Fitting a nanobody to an ASCH domain-containing protein

The nanobody covers a mostly helical patch on its target, an ASCH domain-containing protein from Erwiniaceae. Two stretches of chain meet there, mixing nonpolar side chains with charged ones.

Target sequence: MQYLEIVPRLIPAVRNGTKRHTIRWQEGAVRCGPLTYINQQDPSERLVVWVTEVKTMSLSQAADYLGMSAEWPDPIMLAGMREHYPAIELDSAVVIIHHLSPAATQARFDAGDV

Starting nanobody: DVQLVESGGGLVNPGGSLRLSCAASGRDFSKKLYGWFRQAPGKEREFVVAISYNDRTYDAVSLEGRFTISRDNAKNTVYLQINSLRPEDTAVYYCASGFPIFIPNPRDPDEWAYWGQGTLVTVSS

Modelled complex:
Amino acid sequence: MQYLEIVPRLIPAVRNGTKRHTIRWQEGAVRCGPLTYINQQDPSERLVVWVTEVKTMSLSQAADYLGMSAEWPDPIMLAGMREHYPAIELDSAVVIIHHLSPAATQARFDAGDV
Amino acid sequence: DVQLVESGGGLVNPGGSLRLSCAASGRDFSKKLYGWFRQAPGKEREFVVAISYNDRTYDAVSLEGRFTISRDNAKNTVYLQINSLRPEDTAVYYCASGFPIFIPNPRDPDEWAYWGQGTLVTVSS
């Protein structure tokens, strides 16, 4: 079973389907298929999502890739990422993990797509 | 660590004006989103206004432009100017902050990382 820790404040956006990706650095490998988000501060709170795509790129490329260049210029993105990864740099190789919402993941399980 | 301290609340007459302040501590003041929310007795917290790192603002449509956010990067302080006060503006006003990459919907209070303790505004009837 593959899982990722997530900070509590991001869980509502995963649950409601507005957060459909995560940017990770130097964490374990993730593959397509089921993934469990685990609340970092409450391990009993978990959400299952279905990973559809895993991409590796430099952090400096991530905003353009995600269509967020206007909202996340390099200094803004870097400051936010350093809250979780203090040593991250713009040339760090990050993994962008795309996934379905929990509701769409459940619908996939209900349809027998395992 | 990040702390937000609101001040400037109090009792005001209808039609009056008030300026609230939010002193922020911690790093990266100029790189964050800041927002004001309010909570009237018995109601959920309600979005008022927010300002981004580039001074772009987000307003609640129902408040008719009576609420103006600004900030002073030199003082690490965010302001809320409230004009034409009405009794229904009586609430505890909260300052909130977070990084833009973690707040895709600034109008949703659940997405904001850091909160002040609030300052009470009472508009007499």

Every structure here is predicted, and every verdict on binding is computed from it rather than measured. Positions run sequentially along each chain, without antibody numbering. Each mutant is made from the template, the best nanobody so far.

1. Q: What happens with Y to N at position 53 in CDR2 and F to I at position 99 in CDR3? A: The mutant ranks far lower, with no reliable placement on the target. In the template, Y53 hydrogen-bonds to the backbone of target A70 and lies against E71, P73 and I76, while F99 covers target A79, G80 and E83. Losing either broad ring could be responsible.

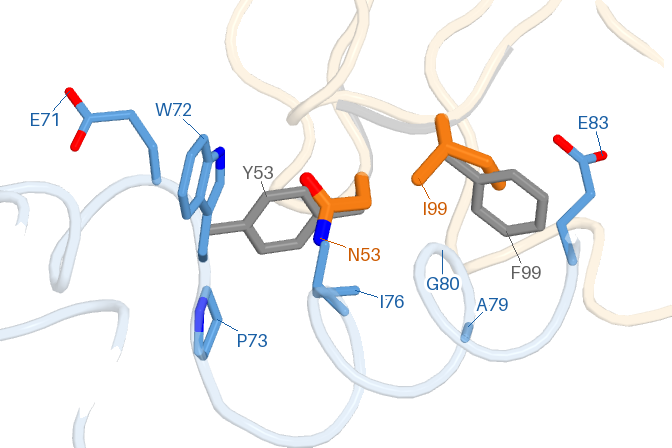
Y to N at position 53 and F to I at position 99 are overlaid on the template's pose, with old side chains gray, new ones orange and target residues, including P73, I76 and E83, blue. Only one of the repeated predictions is pictured each time, with dashes for its possible hydrogen bonds; the description keeps to bonds found in a majority of the models.

2. Q: What about P to V at position 100 and I to V at position 101, both in CDR3? A: Binding becomes much less likely, by the model, and the pose is uncertain. The template's P100 rests on target I76, and its I101 meets target W72, G80 and M81. The valines may loosen the loop and shorten its reach.

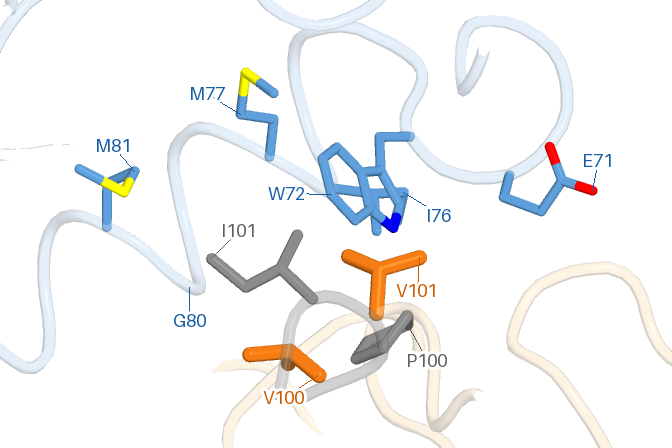
P to V at position 100 and I to V at position 101 appear in the template's pose by target W72 and I76.

3. Q: How does CDR3 take I to F at position 101 with Y to R at position 114? A: The pair is expected to hurt badly. No dependable pose emerges, but phenylalanine may crowd the surface near target W72, and arginine replaces a tyrosine that hydrogen-bonds to target E83.

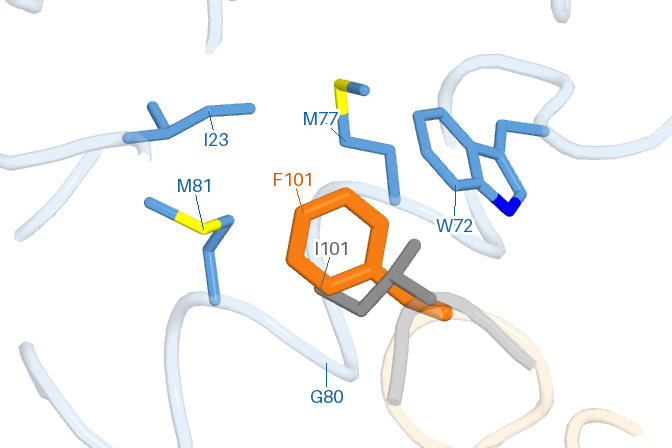
I to F at position 101 is shown with target I23, W72 and M81.

4. Q: And I to T at position 101 alone? A: It ranks far lower and cannot be placed with confidence. Threonine branches like isoleucine but is shorter and polar, which suggests that the surface around target W72 and M81 needs a nonpolar partner.

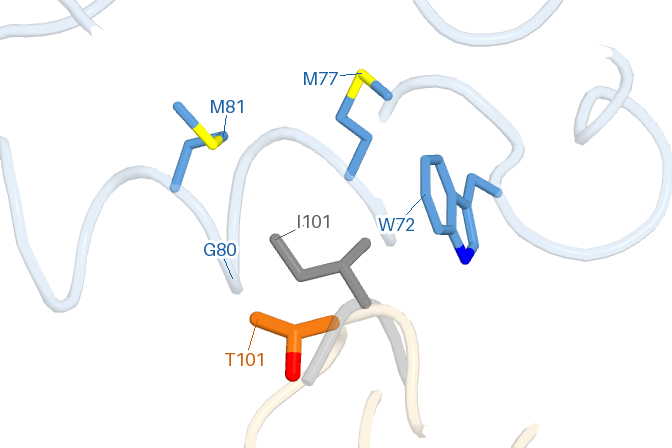
I to T at position 101 is set on the template's pose beside target W72 and M81.

5. Q: What follows from P to T at position 100 with I to F at position 101? A: Predicted binding falls sharply, leaving no trustworthy new contacts. The proline against target I76 is gone and a rigid ring replaces the isoleucine by target W72; either could spoil the fit.

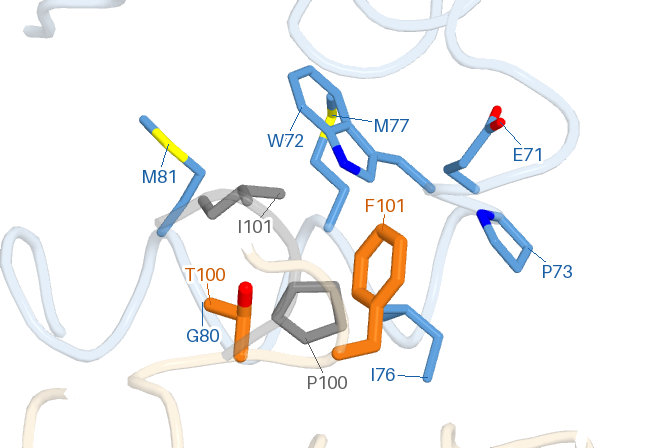
P to T at position 100 and I to F at position 101 are overlaid on the template's pose near target W72 and I76.

6. Q: Suppose we make Y to L at position 53 and Y to I at position 114? A: This mutant ranks much lower, its pose unresolved. Neither new side chain can make the tyrosines' hydrogen bonds to target A70 and E83, so nonpolar bulk may not be enough.

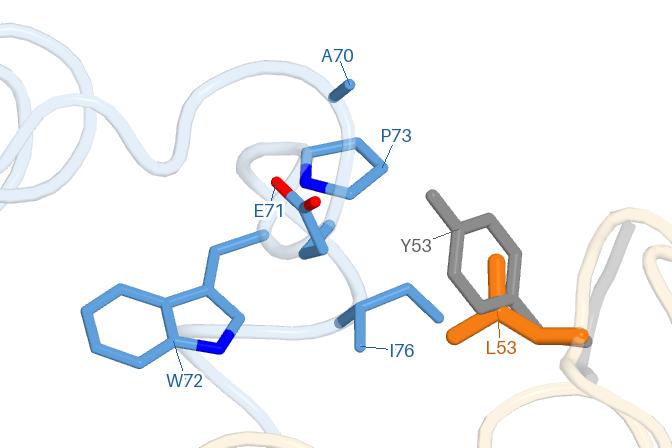
Y to L at position 53 is drawn with target A70, P73 and I76.

7. Q: What do P to A at position 100 and A to V at position 113 do in CDR3? A: They are expected to hurt greatly, and the placement is doubtful. Alanine may relax the loop over target I76, while valine adds bulk where the binder's A113 meets target R9.

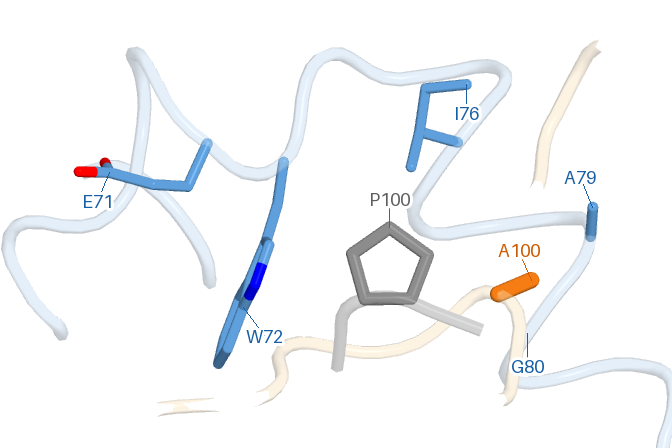
P to A at position 100 sits in the template's pose near target W72 and I76.

8. Q: How about I to F at position 101 with F to I at position 102? A: The swap ranks far below the template and yields no credible pose. The template's F102 lies against target G80 and H84. Since composition is unchanged, it seems to matter where the ring sits.

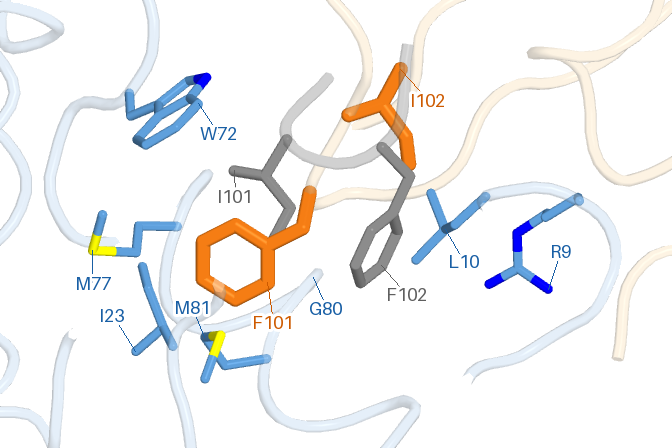
I to F at position 101 and F to I at position 102 are laid on the template's pose by target W72 and G80.

9. Q: What comes of Y to H at position 53 and F to Y at position 102? A: By the model, this mutant is far less likely to bind, and its contacts are uncertain. Both residues stay aromatic, but histidine offers target P73 a smaller ring, and tyrosine adds a hydroxyl that may not fit near target G80 and H84.

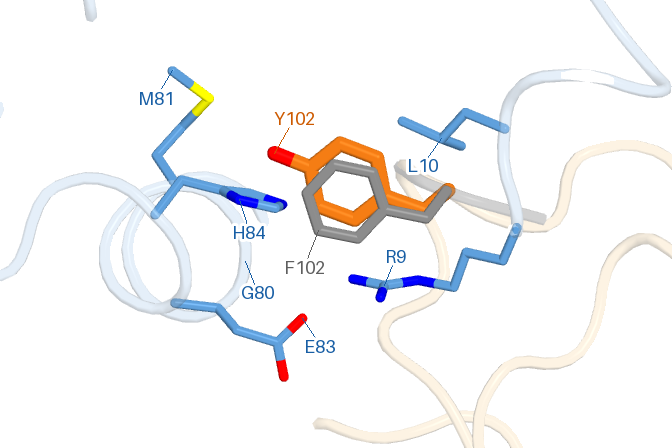
F to Y at position 102 appears in the template's pose with target G80 and H84.

10. Q: Where does Y to I at position 53 with F to V at position 102 land? A: Far lower, without a settled pose. Smaller, branched side chains replace the rings against target P73 and H84, plausibly covering both areas less well.

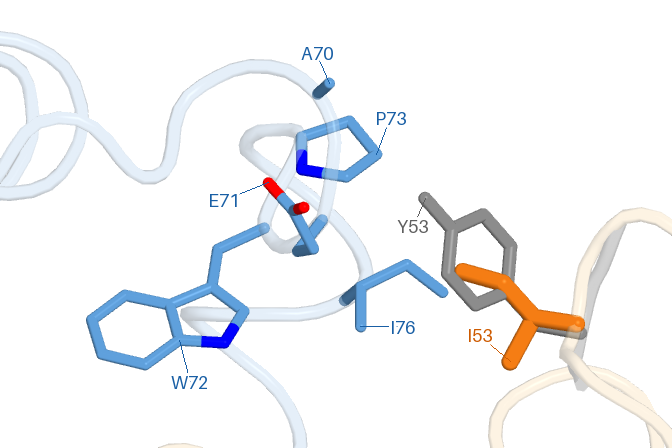
Y to I at position 53 is overlaid on the template's pose beside target A70 and P73.

11. Q: What does Y to I at position 53 do by itself? A: It ranks lower. The binder's I53 still touches target P73 and I76 but loses the hydrogen bond to A70 and the contact with E71, so tyrosine's reach and hydroxyl appear useful. The steeper fall of mutant 10 points to an added cost at position 102.

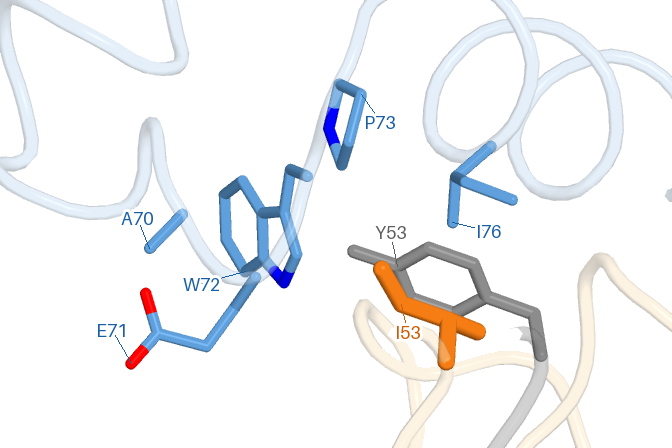
Y to I at position 53 is shown among target A70, E71, P73 and I76.

12. Q: What of D to P at position 28 in CDR1 with Y to R at position 53? A: The pair is expected to hurt severely, and no reliable pose results. The template's D28 only grazes target A79, though proline could reshape its loop. Arginine, meanwhile, gives up the ring against target P73.

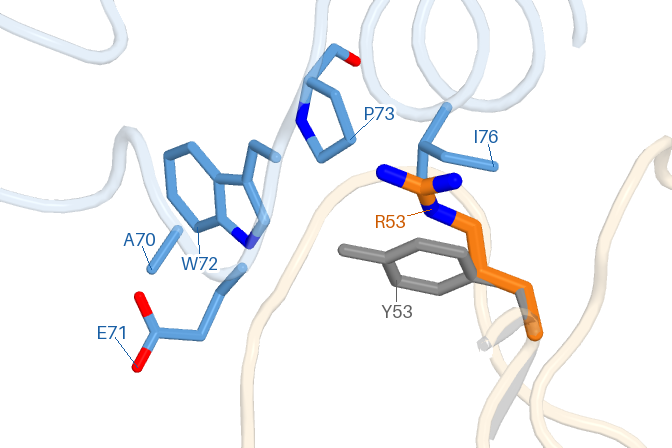
Y to R at position 53 is placed in the template's pose near target E71 and P73.

13. Q: How do P to Q at position 100 and I to R at position 101 fare? A: They rank much lower, with the pose in doubt. A polar and a charged side chain are probably poor replacements against nonpolar target I76, W72 and M81. The starting nanobody remains the template.

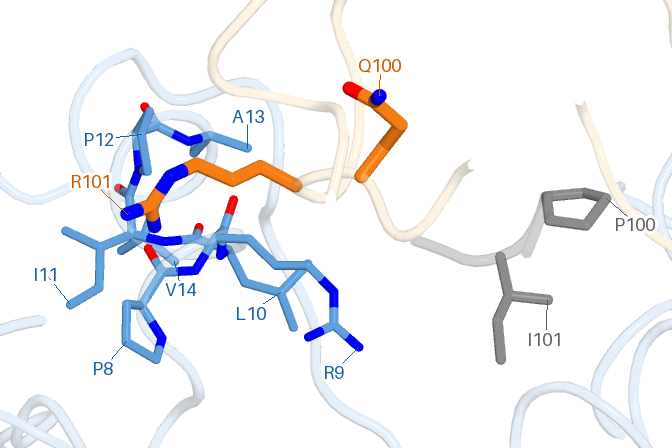
P to Q at position 100 and I to R at position 101 are overlaid on the template's pose, with target R9, L10 and P12 drawn.

14. Q: What happens with I to M at position 101 and A to K at position 113? A: The mutant ranks higher and becomes the template. Flexible, nonpolar M101 keeps target W72, G80 and M81 and also reaches M77. The binder's K113 forms a salt bridge with target E83, although it lies near the like-charged R9, and binder D110 leaves target P12. Either mutation, or both, could supply the gain.

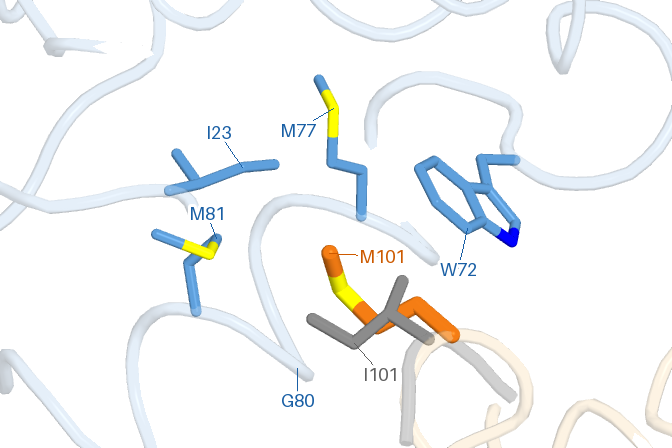
I to M at position 101 is drawn with target W72, M77, G80 and M81.

15. Q: What about K to Y at position 31 in CDR1 with K to Q at position 113? A: The model finds this one less likely to bind. Y31 touches target P75, I76 and A79, as lysine does. Q113 trades the salt bridge to target E83 for a hydrogen bond, and binder Y114 stops packing there. A looser hold on E83 is a plausible cause, though not an isolated one.

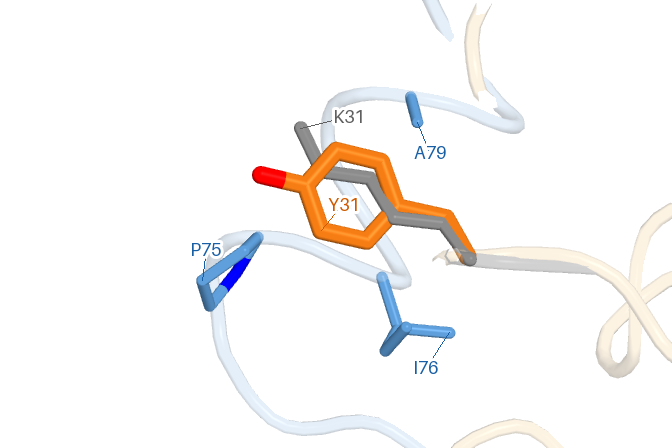
K to Y at position 31 appears beside target P75, I76 and A79.

16. Q: And K to L at position 31? A: This mutation is expected to help, and it is carried forward. Leucine leaves target A79 but keeps P75 and I76, nonpolar neighbours that may suit it better than lysine. Elsewhere, binder P100 gains target W72, and M101 exchanges target M81 for I76. Binder Y53 loses a hydrogen bond to the target's E71 backbone, and K113 loses packing against target E83.

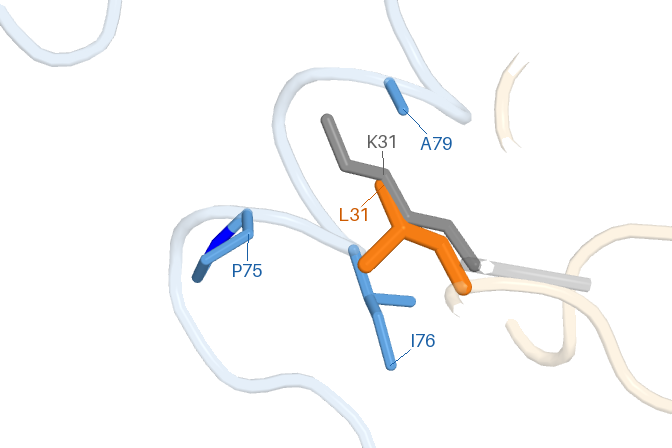
K to L at position 31 appears beside target P75, I76 and A79.

17. Q: How does F to M at position 102 turn out? A: It ranks far lower. Methionine touches target H84 and makes a backbone hydrogen bond to target R9, but the contact with G80 is lost. Glycine leaves the helix backbone exposed, and a flat ring may cover it best.

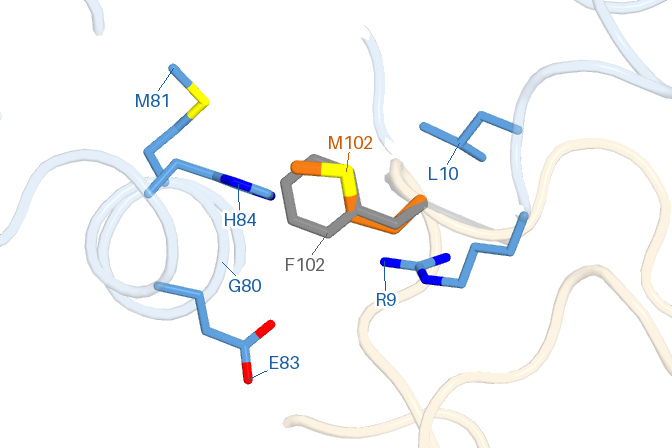
F to M at position 102 is shown with target R9, G80 and H84.

18. Q: What do N to S at position 105 and D to S at position 110 do in CDR3? A: The ranking is about level, so the template stays. Position 105 has no lasting target contact with either residue, and position 110 only brushes target R9. Binder Y114 regains packing against target E83, without evident benefit.

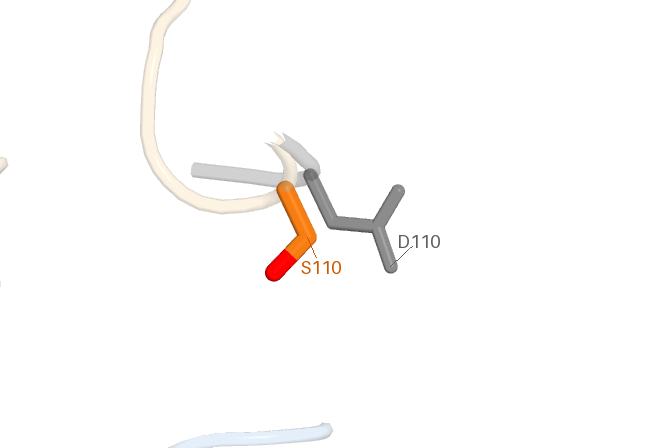
D to S at position 110 is shown with no target residue near enough to draw.

19. Q: What results from D to S at position 110 with E to P at position 111? A: This mutant ranks higher and takes over as the template. The old acidic residues only skim target R9, with E111 also grazing target A13. Now S110 rests on target P12, and P111 makes a backbone hydrogen bond to R9. Proline may steady the loop, as the level result of mutant 18 hints, but it is never tested alone.

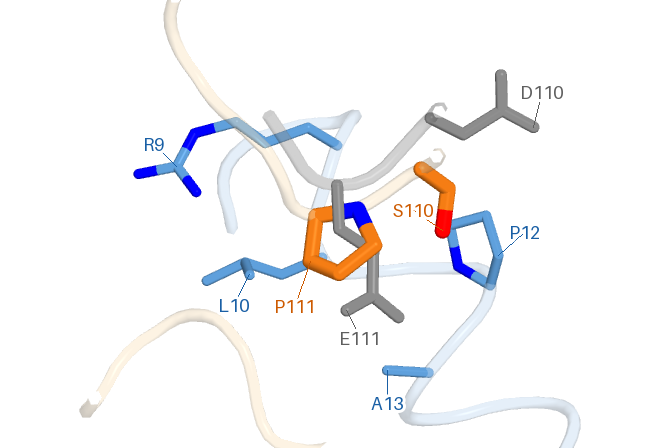
D to S at position 110 and E to P at position 111 are drawn with target R9, P12 and A13.

Mutant 19 is the best design overall and ranks far above the start, carrying L31, M101, S110, P111 and K113.

Final nanobody: DVQLVESGGGLVNPGGSLRLSCAASGRDFSLKLYGWFRQAPGKEREFVVAISYNDRTYDAVSLEGRFTISRDNAKNTVYLQINSLRPEDTAVYYCASGFPMFIPNPRDPSPWKYWGQGTLVTVSS

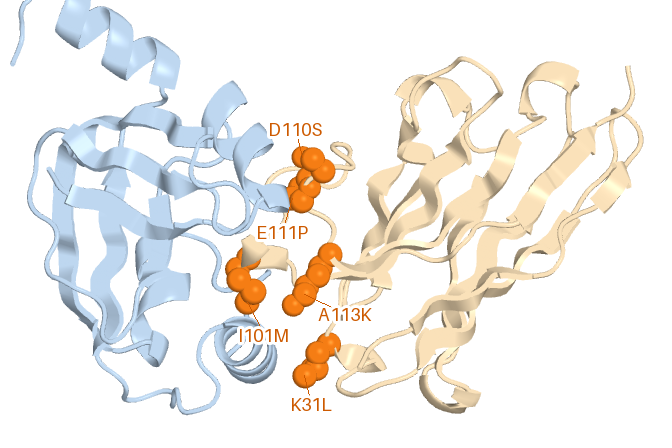
The whole final complex shows the target in pale blue and the binder in pale orange, with side chains that differ from the start as orange spheres.

So what does this target want from a binder? The predictions favor nonpolar cover from target W72 to G80, supplied by binder L31, F99, P100 and a flexible M101. They favor tyrosine at position 53, reaching the backbone of target A70, and phenylalanine at 102, against target G80 and H84. Around that core, binder R56 and K113 form salt bridges with target E71 and E83 respectively, Y114 hydrogen-bonds to target E83, and S110 and P111 meet target P12 and R9.

The clearest things to avoid are threonine at 101 and loss of the ring at 53 or 102, since single mutations predict a cost for each. Keeping F99, P100 and Y114, and avoiding phenylalanine or arginine at 101, also agrees with the predictions, though that advice rests on paired mutations.